# Fitting a minibinder to an N-acetyltransferase domain

How does a small protein grip a site where charged side chains, aromatic rings and exposed backbone lie side by side? Each polar group it covers gives up water and needs a new partner. That is the problem posed by our target, an N-acetyltransferase domain-containing protein. All structures and outcomes here are computed, and none has been confirmed by experiment.

Target sequence: MENKVNVRKAIKQDSGKLLELIGHKAEFDRSMKGFDGEISTTKEKIERTLFGDYPFAHALLLEVDGEVQGFALFHYRYSSFRGEPSIWLDDLLVIGKYRSKGYGAELMHALKSEAQKSLTTHISWTASPHNTKAHEFYKKLGAEVERMDGQRPYFRWEMYG

Starting binder: MESDEEYLARLLRELQAAVDAGDDDRASRTYDEIFAWALRNARNKDPAIVELRRETMAEAFQILGVLGLGIPSNRR

Backbone model:
């Protein structure tokens, strides 16, 4: 039986779920030695900062059979010299039973669709130098390493070639 | 009584077995137990517990094949 996969924009009612997912992401970052503190965000902060009058970031939720199993959190950047928007991908996580099922690609393609609707020129992110399997995944999507900061790659995914 | 190390080692074996069997519900429940332990110890400053937490979560994510981004700590 096929799983029903859906990617949708998060809404205010998802703030509790986003807090849970951010908790899992913080542990992922800690496991990669990229974070050694504790999260200070809350459901109320998420409601105010993502779903208030001035959204500072946005999230897509990956649903499998109606259950949220991952997310992408991102914000827009602006190049004043080009007059062009771009997306910085802050968080990406697909957890639990969904490895090897292509659901990361589903989430990233939905992010690309959001970028194309907003006429952004590219999506950028950085990844742990230790997460070499994810690096191959990003390259397979069509992203390229734009620069290195030590061993840490910075990826750029062009929206229009 | 199991030590934290023995407890987590057992849960990691159970997680691997669930994943190998394709038992998604058992894998999810086992992961949730591991994550709950990590949260209960979030403020534990004992260097042995800090390292155990990091190592255990890294192995759990590897077993599950979690896709994610690592971000430098100075940006979080």
């Amino acid at each position: 039986m096929e799983n029903k996969v859906n990617v949708r924009k998060a809404i205010k009612q998802d703030s509790g779920k986003l807090l849970e997912l951010i908790g899992h992401k913080a542990e992922f970052d800690r496991s990669m030695k990229g974070f050694d503190g504790e999260i200070s965000t809350t459901k109320e902060k998420i409601e105010r900062t993502l779903f208030g009058d001035y959204p500072f970031a946005h999230a897509l939720l990956l649903e499998v059979d109606g259950e949220v199993q991952g997310f992408a959190l991102f914000h827009y950047r602006y190049s004043s010299f080009r007059g062009e928007p771009s997306i910085w991908l802050d968080d990406l996580l697909v957890i639990g039973k969904y490895r090897s099922k292509g659901y990361g690609a589903e989430l990233m393609h939905a992010l690309k669709s959001e970028a194309q609707k907003s006429l952004t020129t590219h999506i950028s992110w950085t990844a742990s130098p230790h997460n070499t399997k994810a690096h191959e995944f990003y390259k397979k999507l069509g992203a390229e390493v734009e620069r290195m900061d030590g061993q840490r790659p910075y990826f750029r995914w062009e929206m229009y070639g | 009584m199991e030590s934290d190390e023995e407890y987590l080692a057992r849960l990691l074996r159970e997680l691997q077995a669930a994943v190998d069997a394709g038992d998604d519900d058992r894998a999810s429940r086992t992961y949730d137990e591991i994550f709950a332990w990590a949260l209960r110890n979030a403020r534990n400053k004992d260097p042995a517990i800090v390292e155990l937490r990091r190592e255990t979560m890294a192995e759990a994510f590897q077993i599950l094949g979690v896709l994610g981004l690592g971000i430098p700590s100075n940006r979080r």

The 76-residue binder meets the target with its second and third helices and a long terminal loop. Each round makes one or two swaps in the parent, the best binder so far.

## 1. Serine in place of Leu69

In the terminal loop, Leu69 nestles among the target's Leu89, Asp91, Leu92, Trp125 and Tyr138. What happens with a small, polar serine?

Result: Predicted affinity increases, and the swap is kept. Ser69 gives up most of that packing but hydrogen-bonds to the target's Leu92 backbone, while neighboring Gly70 pairs with target Thr126. Satisfying backbone groups may matter more here than filling space.

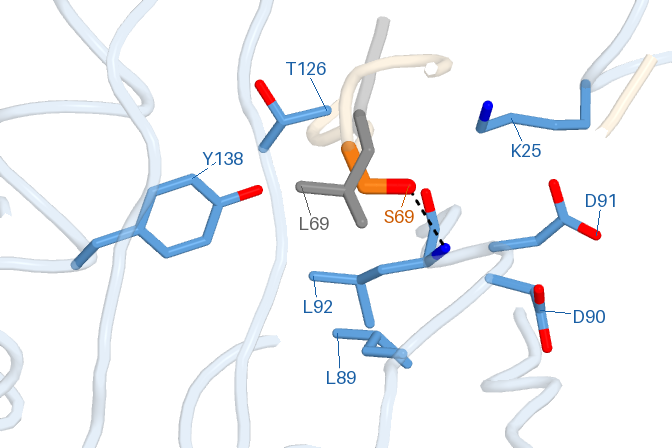
Serine (new, orange) in place of Leu69 (old, gray), with target residues including Leu92 and Thr126 in blue. The close-ups each come from a single predicted structure, whose polar contacts are dashed; the text follows the consensus of the predictions, so the two can differ.

## 2. Aspartate in place of Arg75

Near the loop's end, Arg75 forms a salt bridge with target Asp90. What does reversing the charge do?

Result: The variant scores below the parent. Asp75 finds no lasting partner, probably because the target's acidic Asp90 and Asp91 repel it.

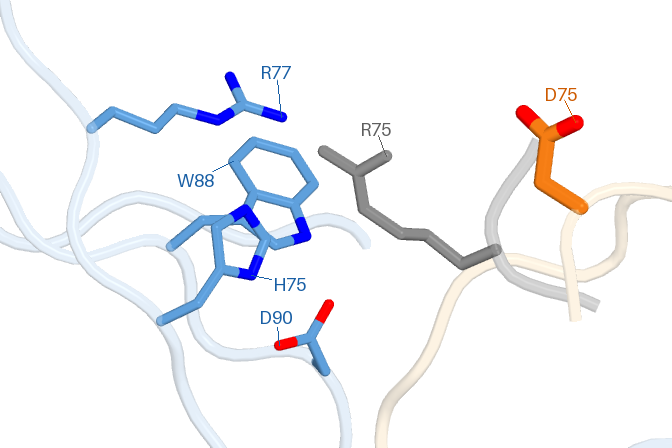
Aspartate in place of Arg75, with target Trp88 and Asp90.

## 3. Tyrosine in place of Arg53

From helix 3, Arg53 bridges the target's Glu27 and Glu38 while lying against its like-charged Arg30. How does a neutral ring compare?

Result: The modelled interaction gets much weaker. Tyr53 hydrogen-bonds to Glu27 and still touches Arg30, but both salt bridges vanish, suggesting they outweigh any repulsion.

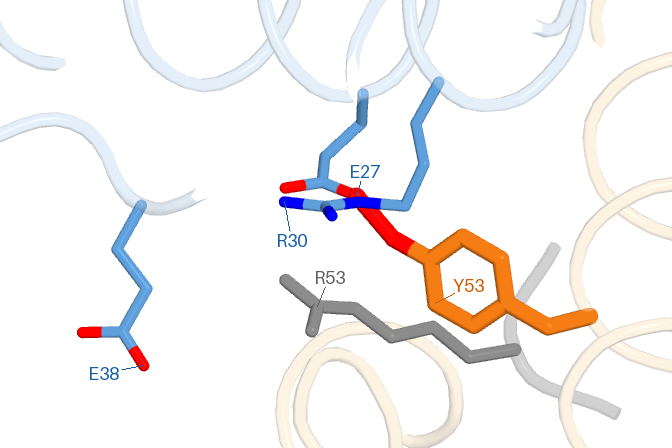
Tyrosine in place of Arg53, with target Glu27, Arg30 and Glu38.

## 4. Phenylalanine in place of Gly70

The loop's Gly70 pairs backbone to backbone with target Thr126. What follows from adding a ring?

Result: The swap is computed to be unfavorable. The binder shifts, the pairing disappears, and Phe70 only grazes target Leu92. The original arrangement probably lacks room for it.

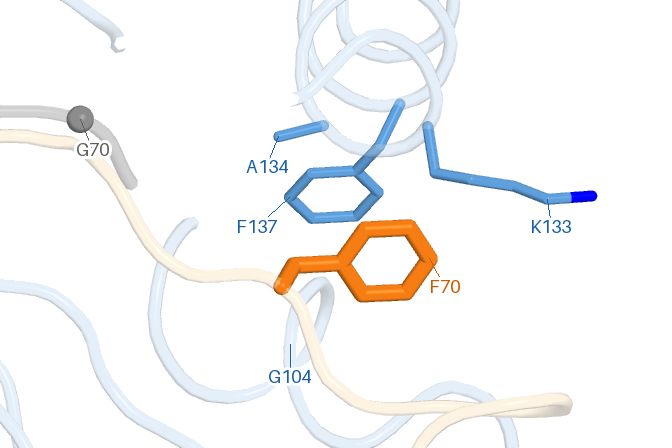
Phenylalanine in place of Gly70, with the old binder laid onto the new pose and target Ala134 and Phe137 drawn.

## 5. Isoleucine in place of Ser69

Ser69 offers its hydroxyl to the target's Leu92 backbone. How does a branched hydrocarbon fare there?

Result: Predicted affinity decreases. Ile69 recovers the packing leucine had but loses the hydroxyl's bond, supporting the inference that this bond is worth more than bulk.

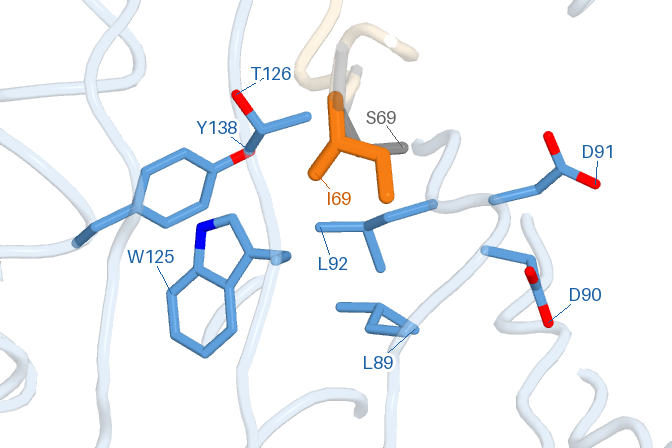
Isoleucine in place of Ser69, with target Leu89, Leu92, Trp125 and Tyr138.

## 6. Threonine in place of Arg53, histidine in place of Phe61

On helix 3, Arg53 holds two target glutamates, and Phe61 rests against target Glu27, Phe28 and Ser31. What if both change?

Result: The pair scores far below the parent. Thr53 has no steady contact, while His61 touches Phe28 and hydrogen-bonds to Ser31. The binder's Arg43 picks up Glu38, but its Tyr31 releases target His24. Either swap could be responsible.

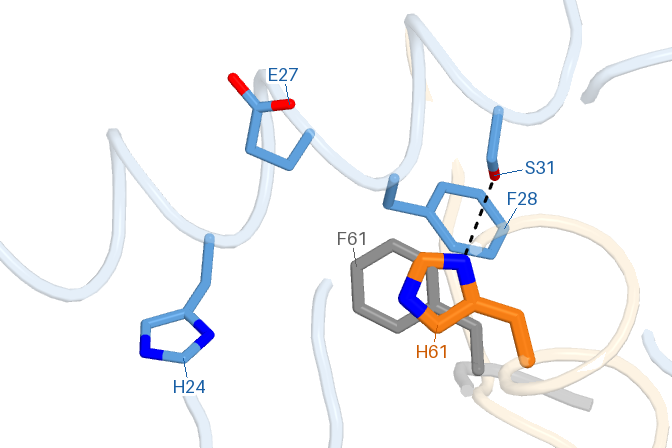
Histidine in place of Phe61, with target Glu27, Phe28 and Ser31.

## 7. Asparagine in place of both Arg53 and Ile71

Arg53 makes its two salt bridges, and the loop's Ile71 touches target Asp29, Gly34 and Phe35. What do two amides bring?

Result: The modelled interaction gets weaker. Asn53 hardly reaches target Glu27, Asn71 moves to target Trp88 and Asp90, and binder Arg43 again takes up Glu38. Lost charge pairing may contribute, but the swaps cannot be separated.

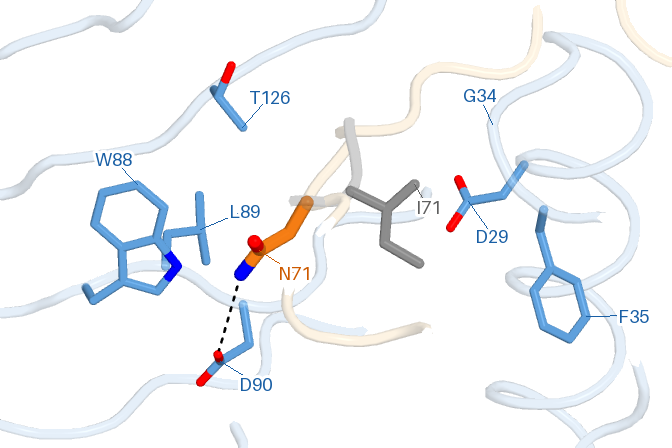
Asparagine in place of Ile71, with target Phe35, Trp88 and Asp90.

## 8. Histidine in place of Arg54

Arg54, on helix 3, leans on the target's Ser31 and positively charged Lys33. Does a shorter, mostly neutral residue help or hurt?

Result: Predicted affinity decreases sharply. The binder can no longer be placed reliably, so the contacts offer no explanation.

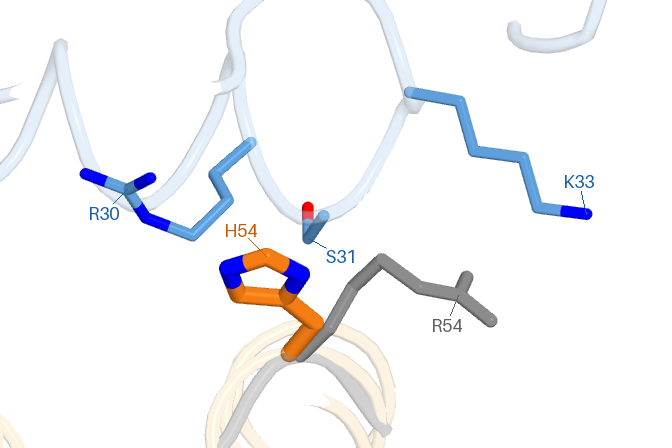
Histidine in place of Arg54, with the variant laid onto the parent's pose beside target Ser31 and Lys33.

## 9. Asparagine in place of Ala42, tryptophan in place of Gly68

Ala42, between helices, brushes target Glu38. In the terminal loop, Gly68's backbone hydrogen-bonds to target Asn131 and Tyr138. What comes of enlarging both?

Result: The pair is computed to be strongly unfavorable, and the binder's placement becomes uncertain. Tryptophan may crowd the loop, though neither swap is tested alone.

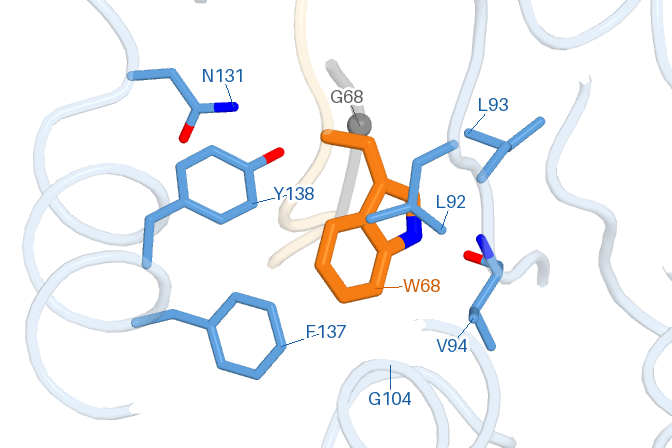
Tryptophan in place of Gly68, with target Asn131, Phe137 and Tyr138.

## 10. Alanine in place of Leu64

At the end of helix 3, Leu64 only skims target Gly96 and Lys97. What does trimming it do?

Result: The variant scores below the parent. Ala64 still skims Gly96, and target Glu38 trades binder Arg53 for binder Lys45. The local contacts do not explain the decline.

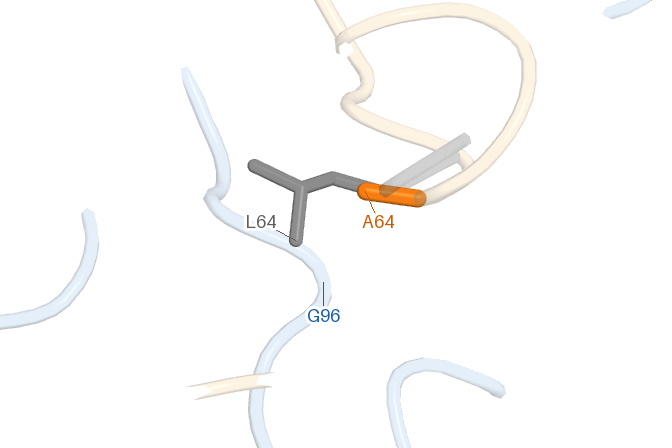
Alanine in place of Leu64, with target Gly96.

## 11. Tryptophan in place of Val66

The loop's Val66 sits against target Phe28 and Leu93. How does a larger hydrophobic surface perform?

Result: The modelled interaction gets weaker. Trp66 also reaches target His24, Ile95 and Gly96, but binder Ile71 leaves target Asp29 and Phe35. Bulk here may unseat the loop farther along.

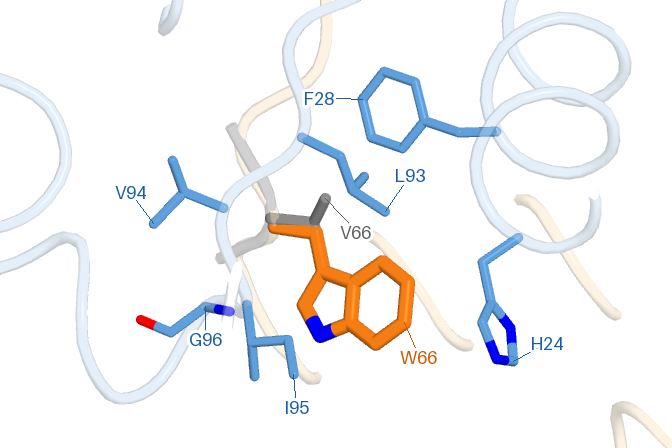
Tryptophan in place of Val66, with target His24, Phe28, Leu93 and Ile95.

## 12. Histidine in place of Arg75

The parent's Arg75 still pairs with target Asp90. What happens with an imidazole ring instead?

Result: The swap is computed to be favorable and joins Ser69 in the parent. His75 lies against target Asp91 and hydrogen-bonds to it. A compact donor may fit this acidic patch better than long, flexible arginine.

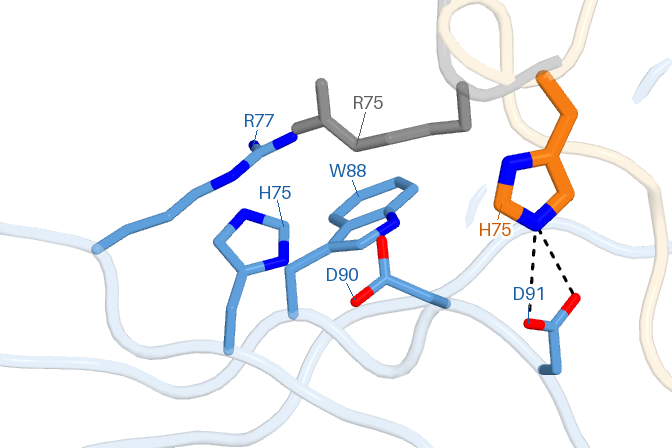
Histidine in place of Arg75, with target Asp90 and Asp91.

## 13. Isoleucine in place of Pro72

The loop's Pro72 rests on target Trp88 and Asp90. How does another nonpolar residue compare?

Result: It scores far below the parent. Ile72 loses Trp88 and scarcely meets Asp90. A bulky, branched hydrocarbon probably sits poorly beside that carboxylate.

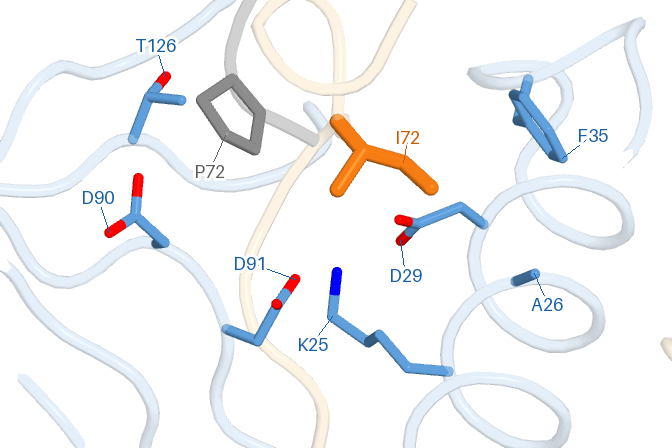
Isoleucine in place of Pro72, with target Phe35, Asp90 and Asp91.

## 14. Isoleucine in place of Phe61

Phe61 covers Glu27, Phe28 and Ser31 on a target helix. What if it stays hydrophobic but changes shape?

Result: Predicted affinity decreases steeply. Ile61 keeps Glu27 and Phe28 but misses Ser31, and binder Arg54 moves to target Arg30 and Asp36. The broad ring seems to seat helix 3 better.

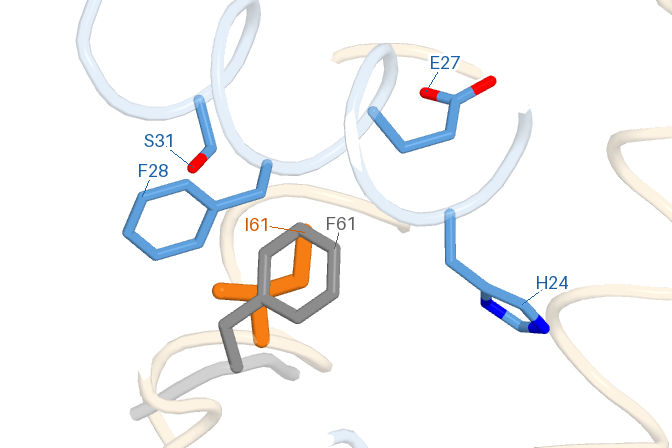
Isoleucine in place of Phe61, with target Glu27, Phe28 and Ser31.

## 15. Serine in place of Pro72

Pro72 restricts the loop's motion while touching target Trp88 and Asp90. What does a more flexible, polar residue do?

Result: The modelled interaction gets stronger, and Ser72 is carried forward. It hydrogen-bonds to both residues, and binder Asn74 also bonds to Asp90. A small hydroxyl apparently satisfies groups that proline and isoleucine cannot.

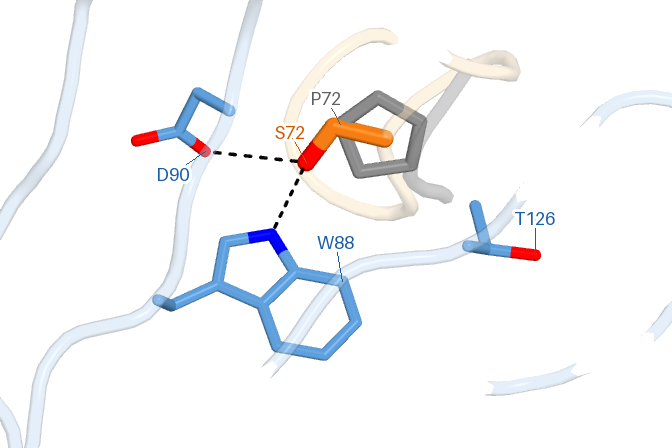
Serine in place of Pro72, with target Trp88 and Asp90.

## 16. Aspartate in place of Ser69, arginine in place of His75

Ser69 bonds to the target's Leu92 backbone, and His75 to its Asp91. What if both loop positions carry charge?

Result: The pair is computed to be highly unfavorable. Asp69 trades the hydroxyl's bond for bonds to target Ser128, Asn131 and Tyr138. Arg75 bridges target Asp29 and Asp91 but approaches its Lys25. Burying a carboxylate may be costly, though arginine also undoes an earlier gain.

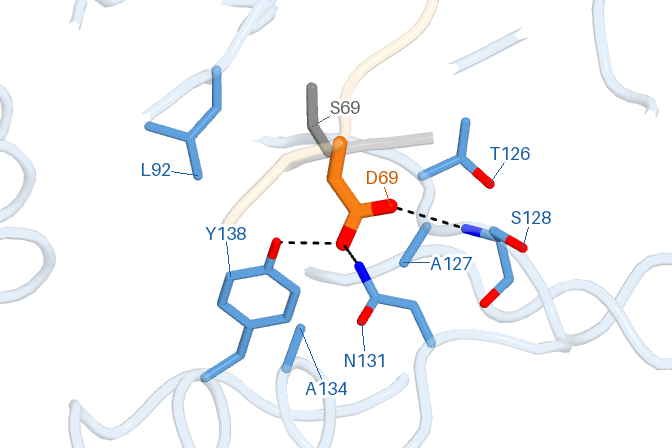
Aspartate in place of Ser69, with target Ser128, Asn131 and Tyr138.

## 17. Glutamine in place of Leu39, alanine in place of Gly65

Neither Leu39, on helix 2, nor Gly65, at the loop's start, touches the target steadily. What does changing them do?

Result: Predicted affinity increases, and both swaps are kept. Gln39 hydrogen-bonds to target Glu27 and Ala65 meets target Tyr98, although binder Asp24 loses a salt bridge to target Lys97. Either new contact could explain the gain.

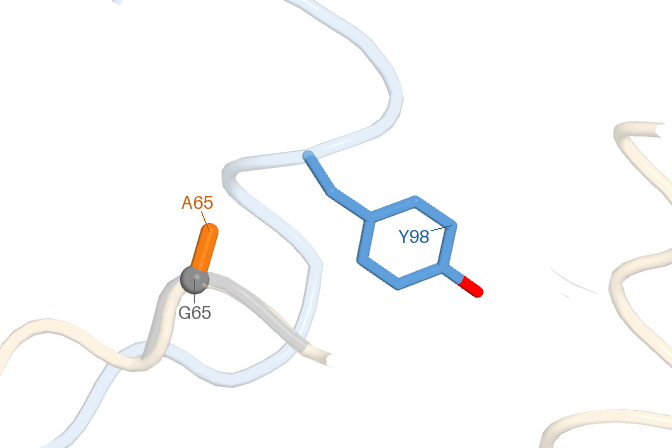
Alanine in place of Gly65, with target Tyr98.

## What does this target want?

The best design carries Gln39, Ala65, Ser69, Ser72 and His75. It scores far above the start, with a confidently predicted interface.

Final binder: MESDEEYLARLLRELQAAVDAGDDDRASRTYDEIFAWAQRNARNKDPAIVELRRETMAEAFQILAVLGSGISSNHR

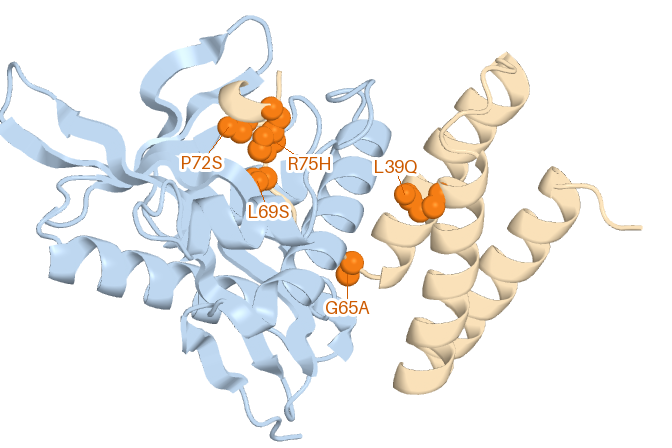
The final complex, with the target pale blue, the binder pale orange and the changed side chains as orange spheres.

The predictions favor a loop that pairs with the target's strand backbone: binder Leu67 with Val94, Ser69 with Leu92, and Gly70 with Thr126. They favor small hydroxyls at binder positions 69 and 72, histidine at 75 beside target Asp91, modest hydrophobic bulk at 66, and probably glycine at 68 and 70.

On the binder's helices, they favor Arg53 between target Glu27 and Glu38, Phe61's ring against target Phe28, and keeping Arg54 and Leu64. Gln39 and Ala65 are supported only as a pair.

They disfavor large rings at binder positions 66 and 70, bulky hydrocarbons at 69 and 72, and negative charge at 75. In these models, a well-placed hydrogen bond in the loop tends to be worth more than a larger side chain.